The starting design is a helical minibinder of 64 residues, modelled with its first, second and fourth helices against a catechol 2,3-dioxygenase-like lactoylglutathione lyase family enzyme from Betaproteobacteria.

Target sequence: MNPLSASSVTCMLPVKDLDRARRFYEDALGLEPLGAKPDGKFIYRCGGTELALFPKPEGTKAEHTAVSFRVDHISESVAALKKRGVRFADYDFPGLKTVEHVCVLGSEKAAWFEDPEGNILCLHEDIA

Starting design: SAQLMREYAELSKKAVELFIAKMNGNTAKAEKLKAEIRKMLKDNKKHFDIMTESQTKGLDKLLQ

In silico complex, binder last:
Amino acid sequence: MNPLSASSVTCMLPVKDLDRARRFYEDALGLEPLGAKPDGKFIYRCGGTELALFPKPEGTKAEHTAVSFRVDHISESVAALKKRGVRFADYDFPGLKTVEHVCVLGSEKAAWFEDPEGNILCLHEDIA
Amino acid sequence: SAQLMREYAELSKKAVELFIAKMNGNTAKAEKLKAEIRKMLKDNKKHFDIMTESQTKGLDKLLQ
Repeated sequence: MNPLSASSVTCMLPVKDLDRARRFYEDALGLEPLGAKPDGKFIYRCGGTELALFPKPEGTKAEHTAVSFRVDHISESVAALKKRGVRFADYDFPGLKTVEHVCVLGSEKAAWFEDPEGNILCLHEDIA
Repeated sequence: SAQLMREYAELSKKAVELFIAKMNGNTAKAEKLKAEIRKMLKDNKKHFDIMTESQTKGLDKLLQ
């Protein structure tokens, strides 16, 4: 028996401007707000998990993917998010090439974007 | 020319290494690679004019 195997996860993201970040996660990504906590963080439902924004004046310096959203049809998700104003990173180097913003990386397809706070986000689709 | 192709191949290899270093959270390696790429671009800007707009934008993103 593993103590946390049935536990859900809350992903914690630093934001410089909570109002600006909320507009992105609500209007562009369409996440369901669960509300603010007494300590000032703001919570979204995201599938079987939660995503929390917490104020941090200096924001993030992280250059790795902070969160990756699992999707069933990545090209459709990319198209939908582009219509909502999301801008995806594109690369065209041997071993790192996006086609219609989607990169194949071994066992998955991936597409990268950022929130307005500098957090690096990803969509991924598992390749069966 | 062959020289331009070799220089672009070296740049491309460093760009992929930079992506991997960033994804692995290897900040020291990432900053070293950014500096190396910036120097290559400064020293040989004319040699990289063959890069497409997509390649240039992707590289600029990596260098942020």

On the binder's first helix, Phe19 rests against target Tyr91, Leu96 and Trp112, and Ala15 against target Phe93. Binder Lys22 and Lys34 form salt bridges with target Glu63. On the fourth helix, Gln55 hydrogen-bonds to the backbone of target Asp92, Lys61 pairs with target Glu114, and Leu62 meets target Tyr91. All structures described here, and all gains, losses and neutral outcomes, are computed rather than measured.

The first design, with lysine in place of Met23 on the binder's first helix, is predicted to be damaging. Methionine grazes target His64, Thr65 and Trp112, while lysine only brushes His64 and Leu105, and the salt bridge from binder Lys22 is lost. The new charge appears to find no partner in this pose.

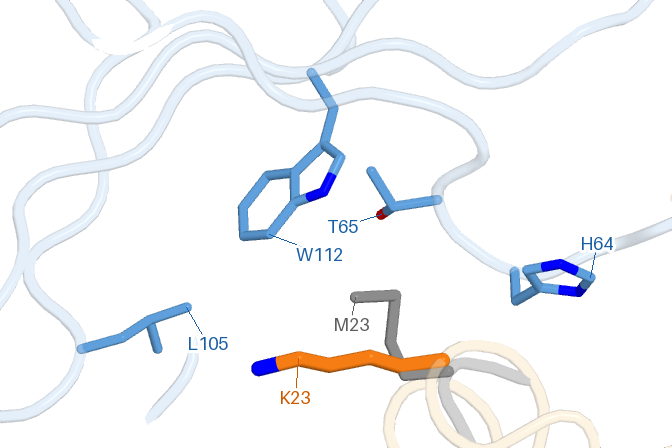
Lysine in place of Met23, with the old side chain gray, the new one orange, and target His64, Thr65, Leu105 and Trp112 blue. Each close-up shows one of several predicted models, with close polar atoms joined by dashes; the description keeps to bonds found in a majority of the models.

Tyrosine in place of Phe19, together with valine in place of Glu31 on the second helix, is predicted to be damaging. Tyrosine keeps target Leu96 and Trp112 but loses Tyr91. Valine removes a negative charge near target Glu63, yet the Lys22 salt bridge disappears. The added hydroxyl may suit this hydrophobic patch poorly, though neither substitution is tested alone.

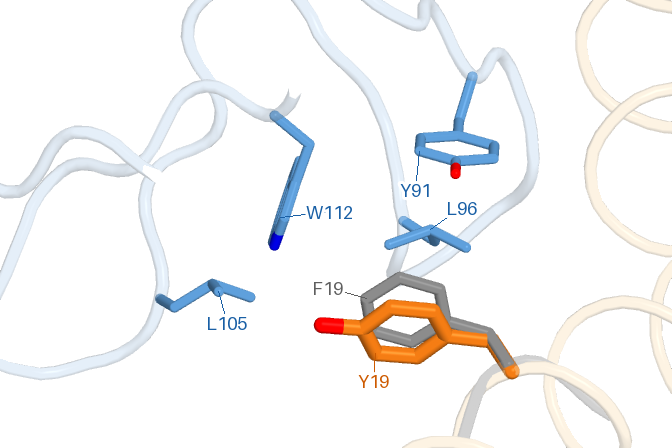
Tyrosine in place of Phe19, with target Tyr91, Leu96, Leu105 and Trp112.

Combining methionine in place of Phe19 with glutamine in place of Ala30 is predicted to be severely damaging. The binder can no longer be placed reliably, so its new contacts are unknown. Ala30, on the second helix, only skims target Glu63, which makes loss of the well-packed aromatic ring the likelier cause.

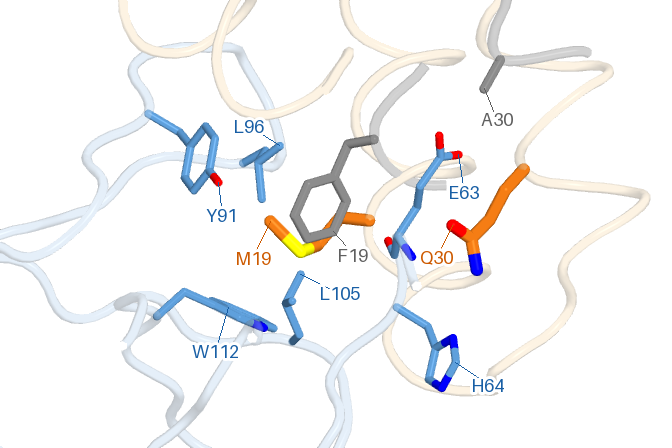
Methionine in place of Phe19 and glutamine in place of Ala30, with target Glu63, His64, Tyr91, Leu96, Leu105 and Trp112.

On the second helix, arginine in place of Lys34 is predicted to be tolerated. Either positive side chain pairs with target Glu63. Binder Leu59 gains contact with target Phe93 while Lys22 loses its salt bridge, and with no net benefit the parent sequence remains the starting design.

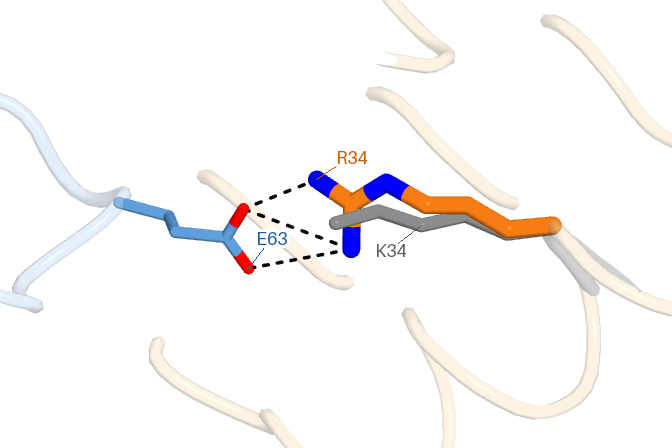
Arginine in place of Lys34, with target Glu63.

A design with arginine in place of Leu59, on the fourth helix, is predicted to be severely damaging. Leucine makes only glancing contact with target Phe93, yet arginine leaves no dependable model of the complex. The leucine may support the binder's own fold, or lie where a charge is hard to accommodate.

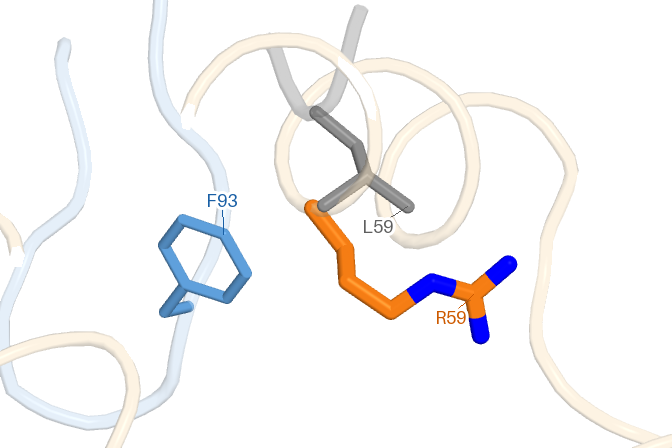
Arginine in place of Leu59, with target Phe93.

Serine in place of Ala15, on the first helix, is predicted to be strongly advantageous. Like alanine, serine lies against target Phe93, but the binder shifts, bringing its Tyr8, Leu11 and Ser12 onto target Pro94. Binder Lys22 gives up its packing and salt bridge with target Glu63, and binder Glu31 no longer sits near that like charge. The gain probably comes from broader packing, although the contacts do not show why a hydroxyl prompts the move. This design becomes the parent sequence.

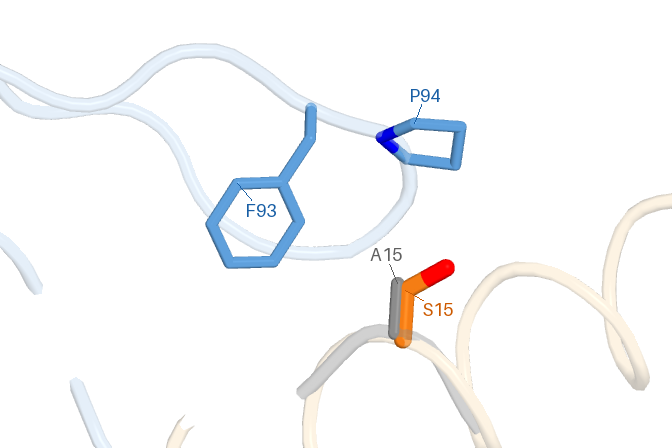
Serine in place of Ala15, with the old binder laid onto the new pose beside target Phe93 and Pro94.

On the fourth helix, serine in place of Leu62 is predicted to be damaging. In the shifted pose leucine leans on target Phe93, whereas serine makes no lasting contact, presumably being too short and polar to cover the ring.

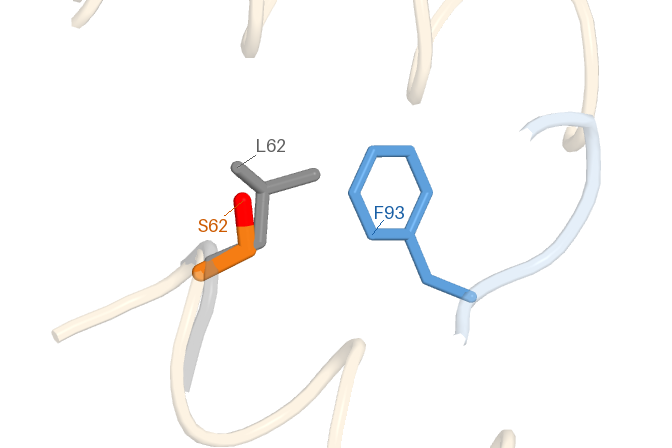
Serine in place of Leu62, with target Phe93.

Leucine in place of Phe48, on the third helix, is predicted to be tolerated. Neither hydrophobic residue steadily touches the target, and the parent sequence is unchanged.

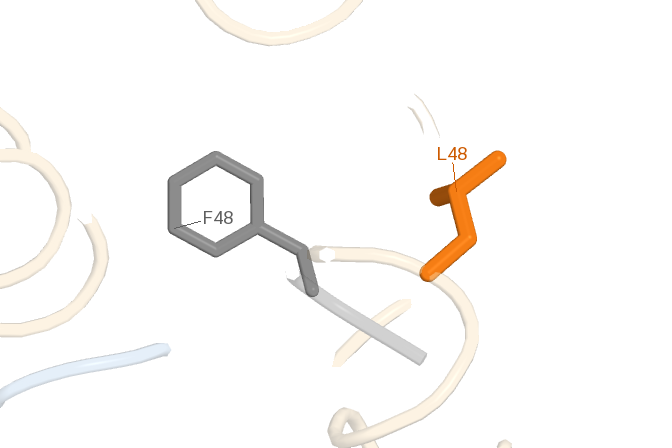
Leucine in place of Phe48, with no target residue near enough to draw.

Aspartate in place of Ser54, on the fourth helix, is predicted to be tolerated. A hydrogen bond to target Asp92 gives way to two neighbouring negative charges. That would ordinarily be unfavorable, so the contacts do not explain the neutral result. Serine is retained.

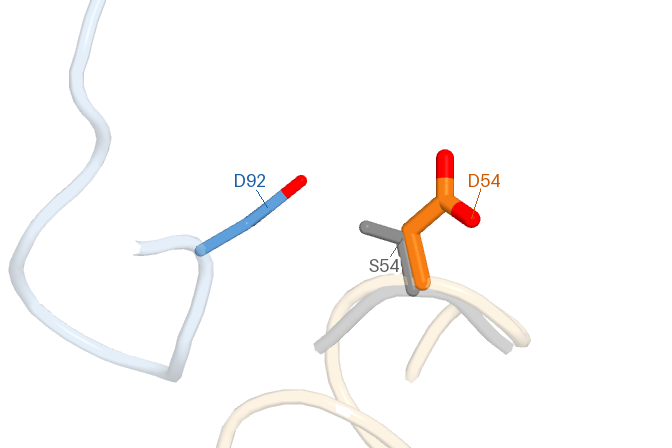
Aspartate in place of Ser54, with target Asp92.

The next design has leucine in place of Gly25 and arginine in place of Gln55, and is predicted to be severely damaging. In the loop after the first helix, glycine's faint contact with target His64 gives way to leucine packing against Glu63. At binder position 55, packing against target Phe93 is exchanged for a salt bridge with Asp92. Lost loop flexibility or lost cover of the ring could outweigh these new contacts, but the two effects cannot be separated.

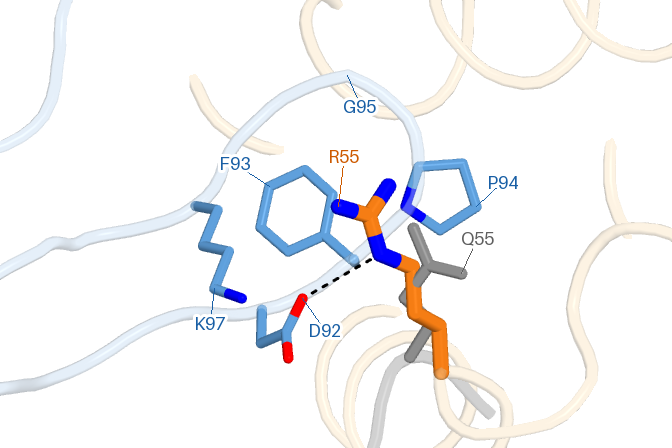
Arginine in place of Gln55, with target Asp92, Phe93, Pro94, Gly95 and Lys97.

Isoleucine in place of Ser15 is predicted to be severely damaging. It still meets target Phe93, but the binder shifts and recovers earlier contacts around target Glu63. Binder Tyr8 and Leu11 leave target Pro94, and binder Val16 leaves target Gly95. The branched side chain may hold the helix away. Size alone cannot be the rule, however, since serine also outperforms the smaller alanine.

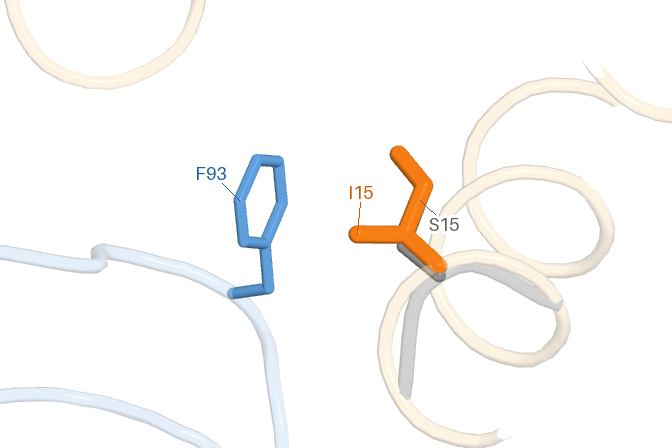
Isoleucine in place of Ser15, with the old binder laid onto the new pose beside target Phe93.

Methionine in place of Lys22, paired with proline in place of Lys45, is predicted to be advantageous. Binder position 22 only brushes target Glu63 and His64 before and after, and position 45, on the third helix, has no steady target contact. Elsewhere, binder Thr27 gains a hydrogen bond to target Glu63 while Leu11 loses target Pro94. The benefit seems indirect and cannot be assigned to either substitution. Both enter the parent sequence.

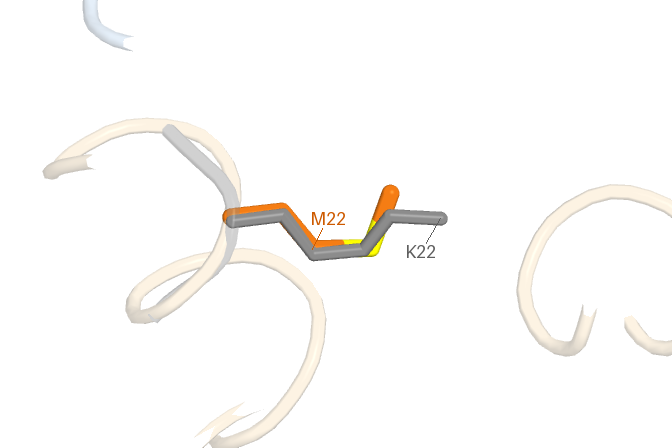
Methionine in place of Lys22, with no target residue near enough to draw.

On the second helix, leucine in place of Lys29 is predicted to be tolerated. Neither side chain engages the target consistently, which may be why the charge is dispensable. The substitution is not carried forward.

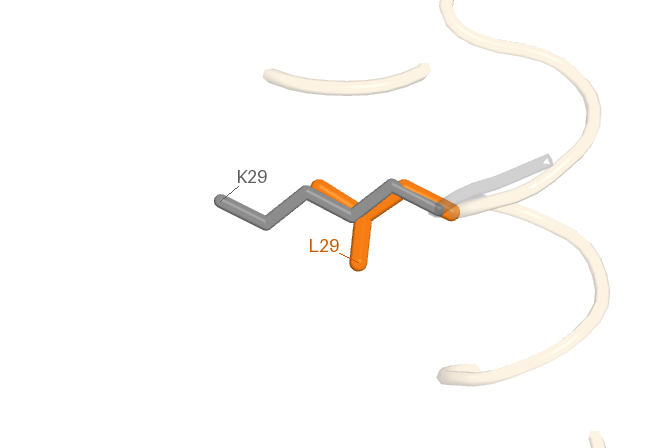
Leucine in place of Lys29, with no target residue close enough to show.

Lysine in place of Met23, now made in the current parent sequence, is predicted to be advantageous. Both residues form a backbone-to-backbone hydrogen bond with target Thr65 and lie against Trp112, but lysine adds a hydrogen bond to target Tyr91. Binder Leu11 also regains target Pro94. Lysine's hydrocarbon stem can pack much as methionine does, and its amino group now has a partner that it lacked in the starting pose. This plausibly explains why the same substitution has opposite outcomes. Lys23 is kept.

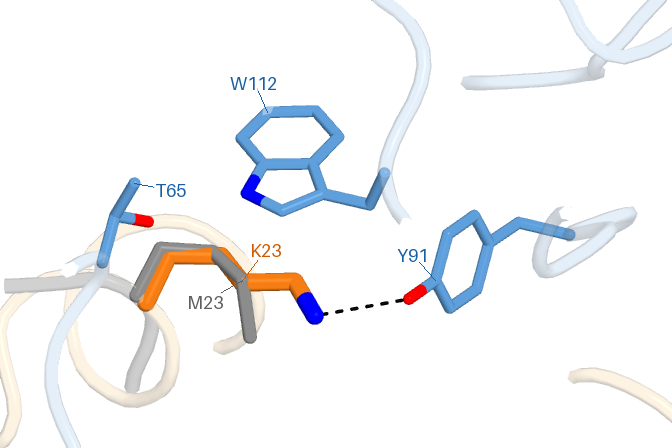
Lysine in place of Met23, with target Thr65, Tyr91 and Trp112.

A design with histidine in place of Gln55 is predicted to be damaging. Glutamine lies against target Asp92 and Phe93. Histidine keeps both, hydrogen-bonds to Asp92 and reaches Pro94, so the contacts offer no clear reason for the decline.

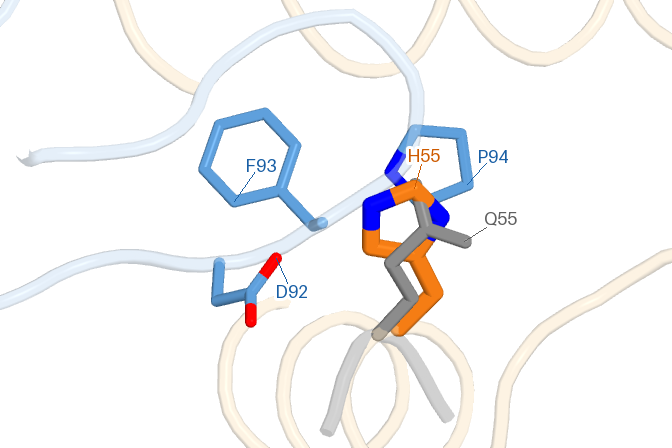
Histidine in place of Gln55, with target Asp92, Phe93 and Pro94.

Alanine in place of Gly58, on the fourth helix, is predicted to be severely damaging. Glycine just skims target Asp92 and Phe93, whereas alanine presses on both. Binder Gln55 loses target Phe93, and binder Thr27 loses its bond to target Glu63. Even a methyl group may be enough to wedge the surfaces apart here.

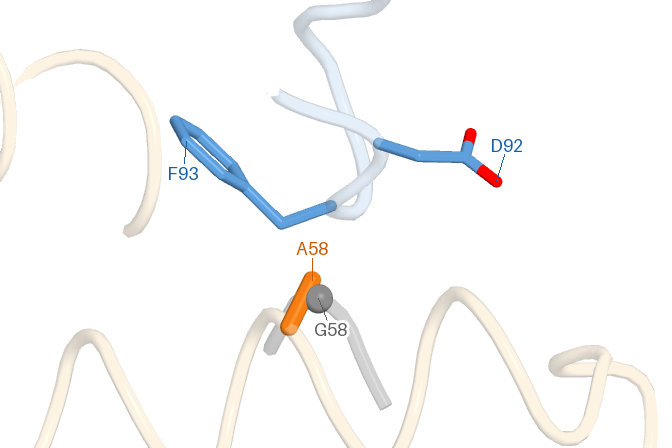
Alanine in place of Gly58, with target Asp92 and Phe93.

Isoleucine in place of Gly25 is predicted to be severely damaging. Glycine lightly touches target Glu63 and His64, isoleucine grazes only His64, and the hydrogen bond from binder Thr27 is lost. Glycine permits backbone angles that are difficult for other residues, and a loop that needs them would also account for the earlier design with leucine here.

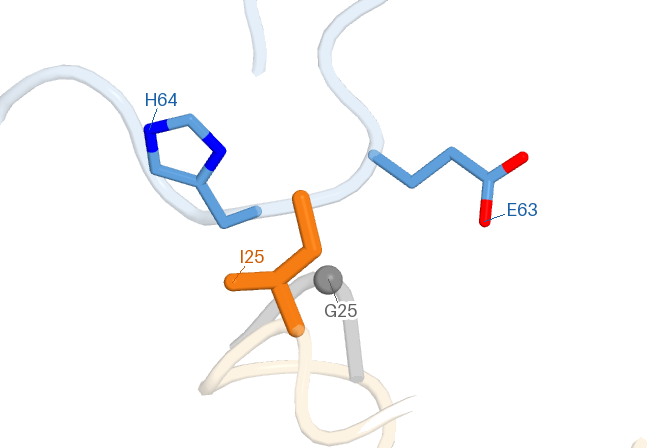
Isoleucine in place of Gly25, with target Glu63 and His64.

The best design therefore has serine in place of Ala15, methionine in place of Lys22, lysine in place of Met23 and proline in place of Lys45. Together these are predicted to be strongly advantageous over the start, and the interface is modelled with confidence.

Final design: SAQLMREYAELSKKSVELFIAMKNGNTAKAEKLKAEIRKMLKDNPKHFDIMTESQTKGLDKLLQ

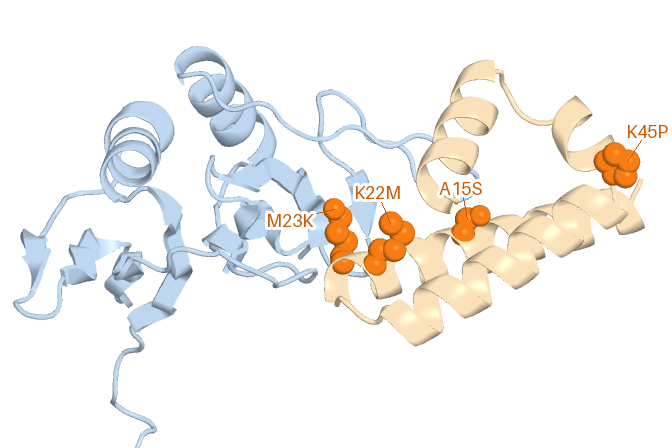
The whole final complex, with the target pale blue, the binder pale orange and the side chains that differ from the start as orange spheres.

The predictions favor a binder that closely covers the target loop from Tyr91 to Leu96. On the first helix, this means phenylalanine at position 19, set among target Tyr91, Phe93 and Leu96 and the strand residues Leu105 and Trp112. It also means a small, polar serine at 15, in a pose that puts binder Tyr8, Leu11 and Ser12 on target Pro94, Val16 on target Gly95 and Ile20 on target Leu105. In that setting, lysine at 23 links target Thr65, Tyr91 and Trp112, and binder Thr27 hydrogen-bonds to target Glu63.

On the fourth helix, the predictions favor glutamine at 55 against target Asp92 and Phe93, and leucines at 59 and 62 against target Pro94 and Phe93 respectively. They argue against adding side chains to binder Gly25 or Gly58, bulk at 15, histidine at 55, a positive charge at 59, a short polar residue at 62 and, less certainly, replacing Phe19.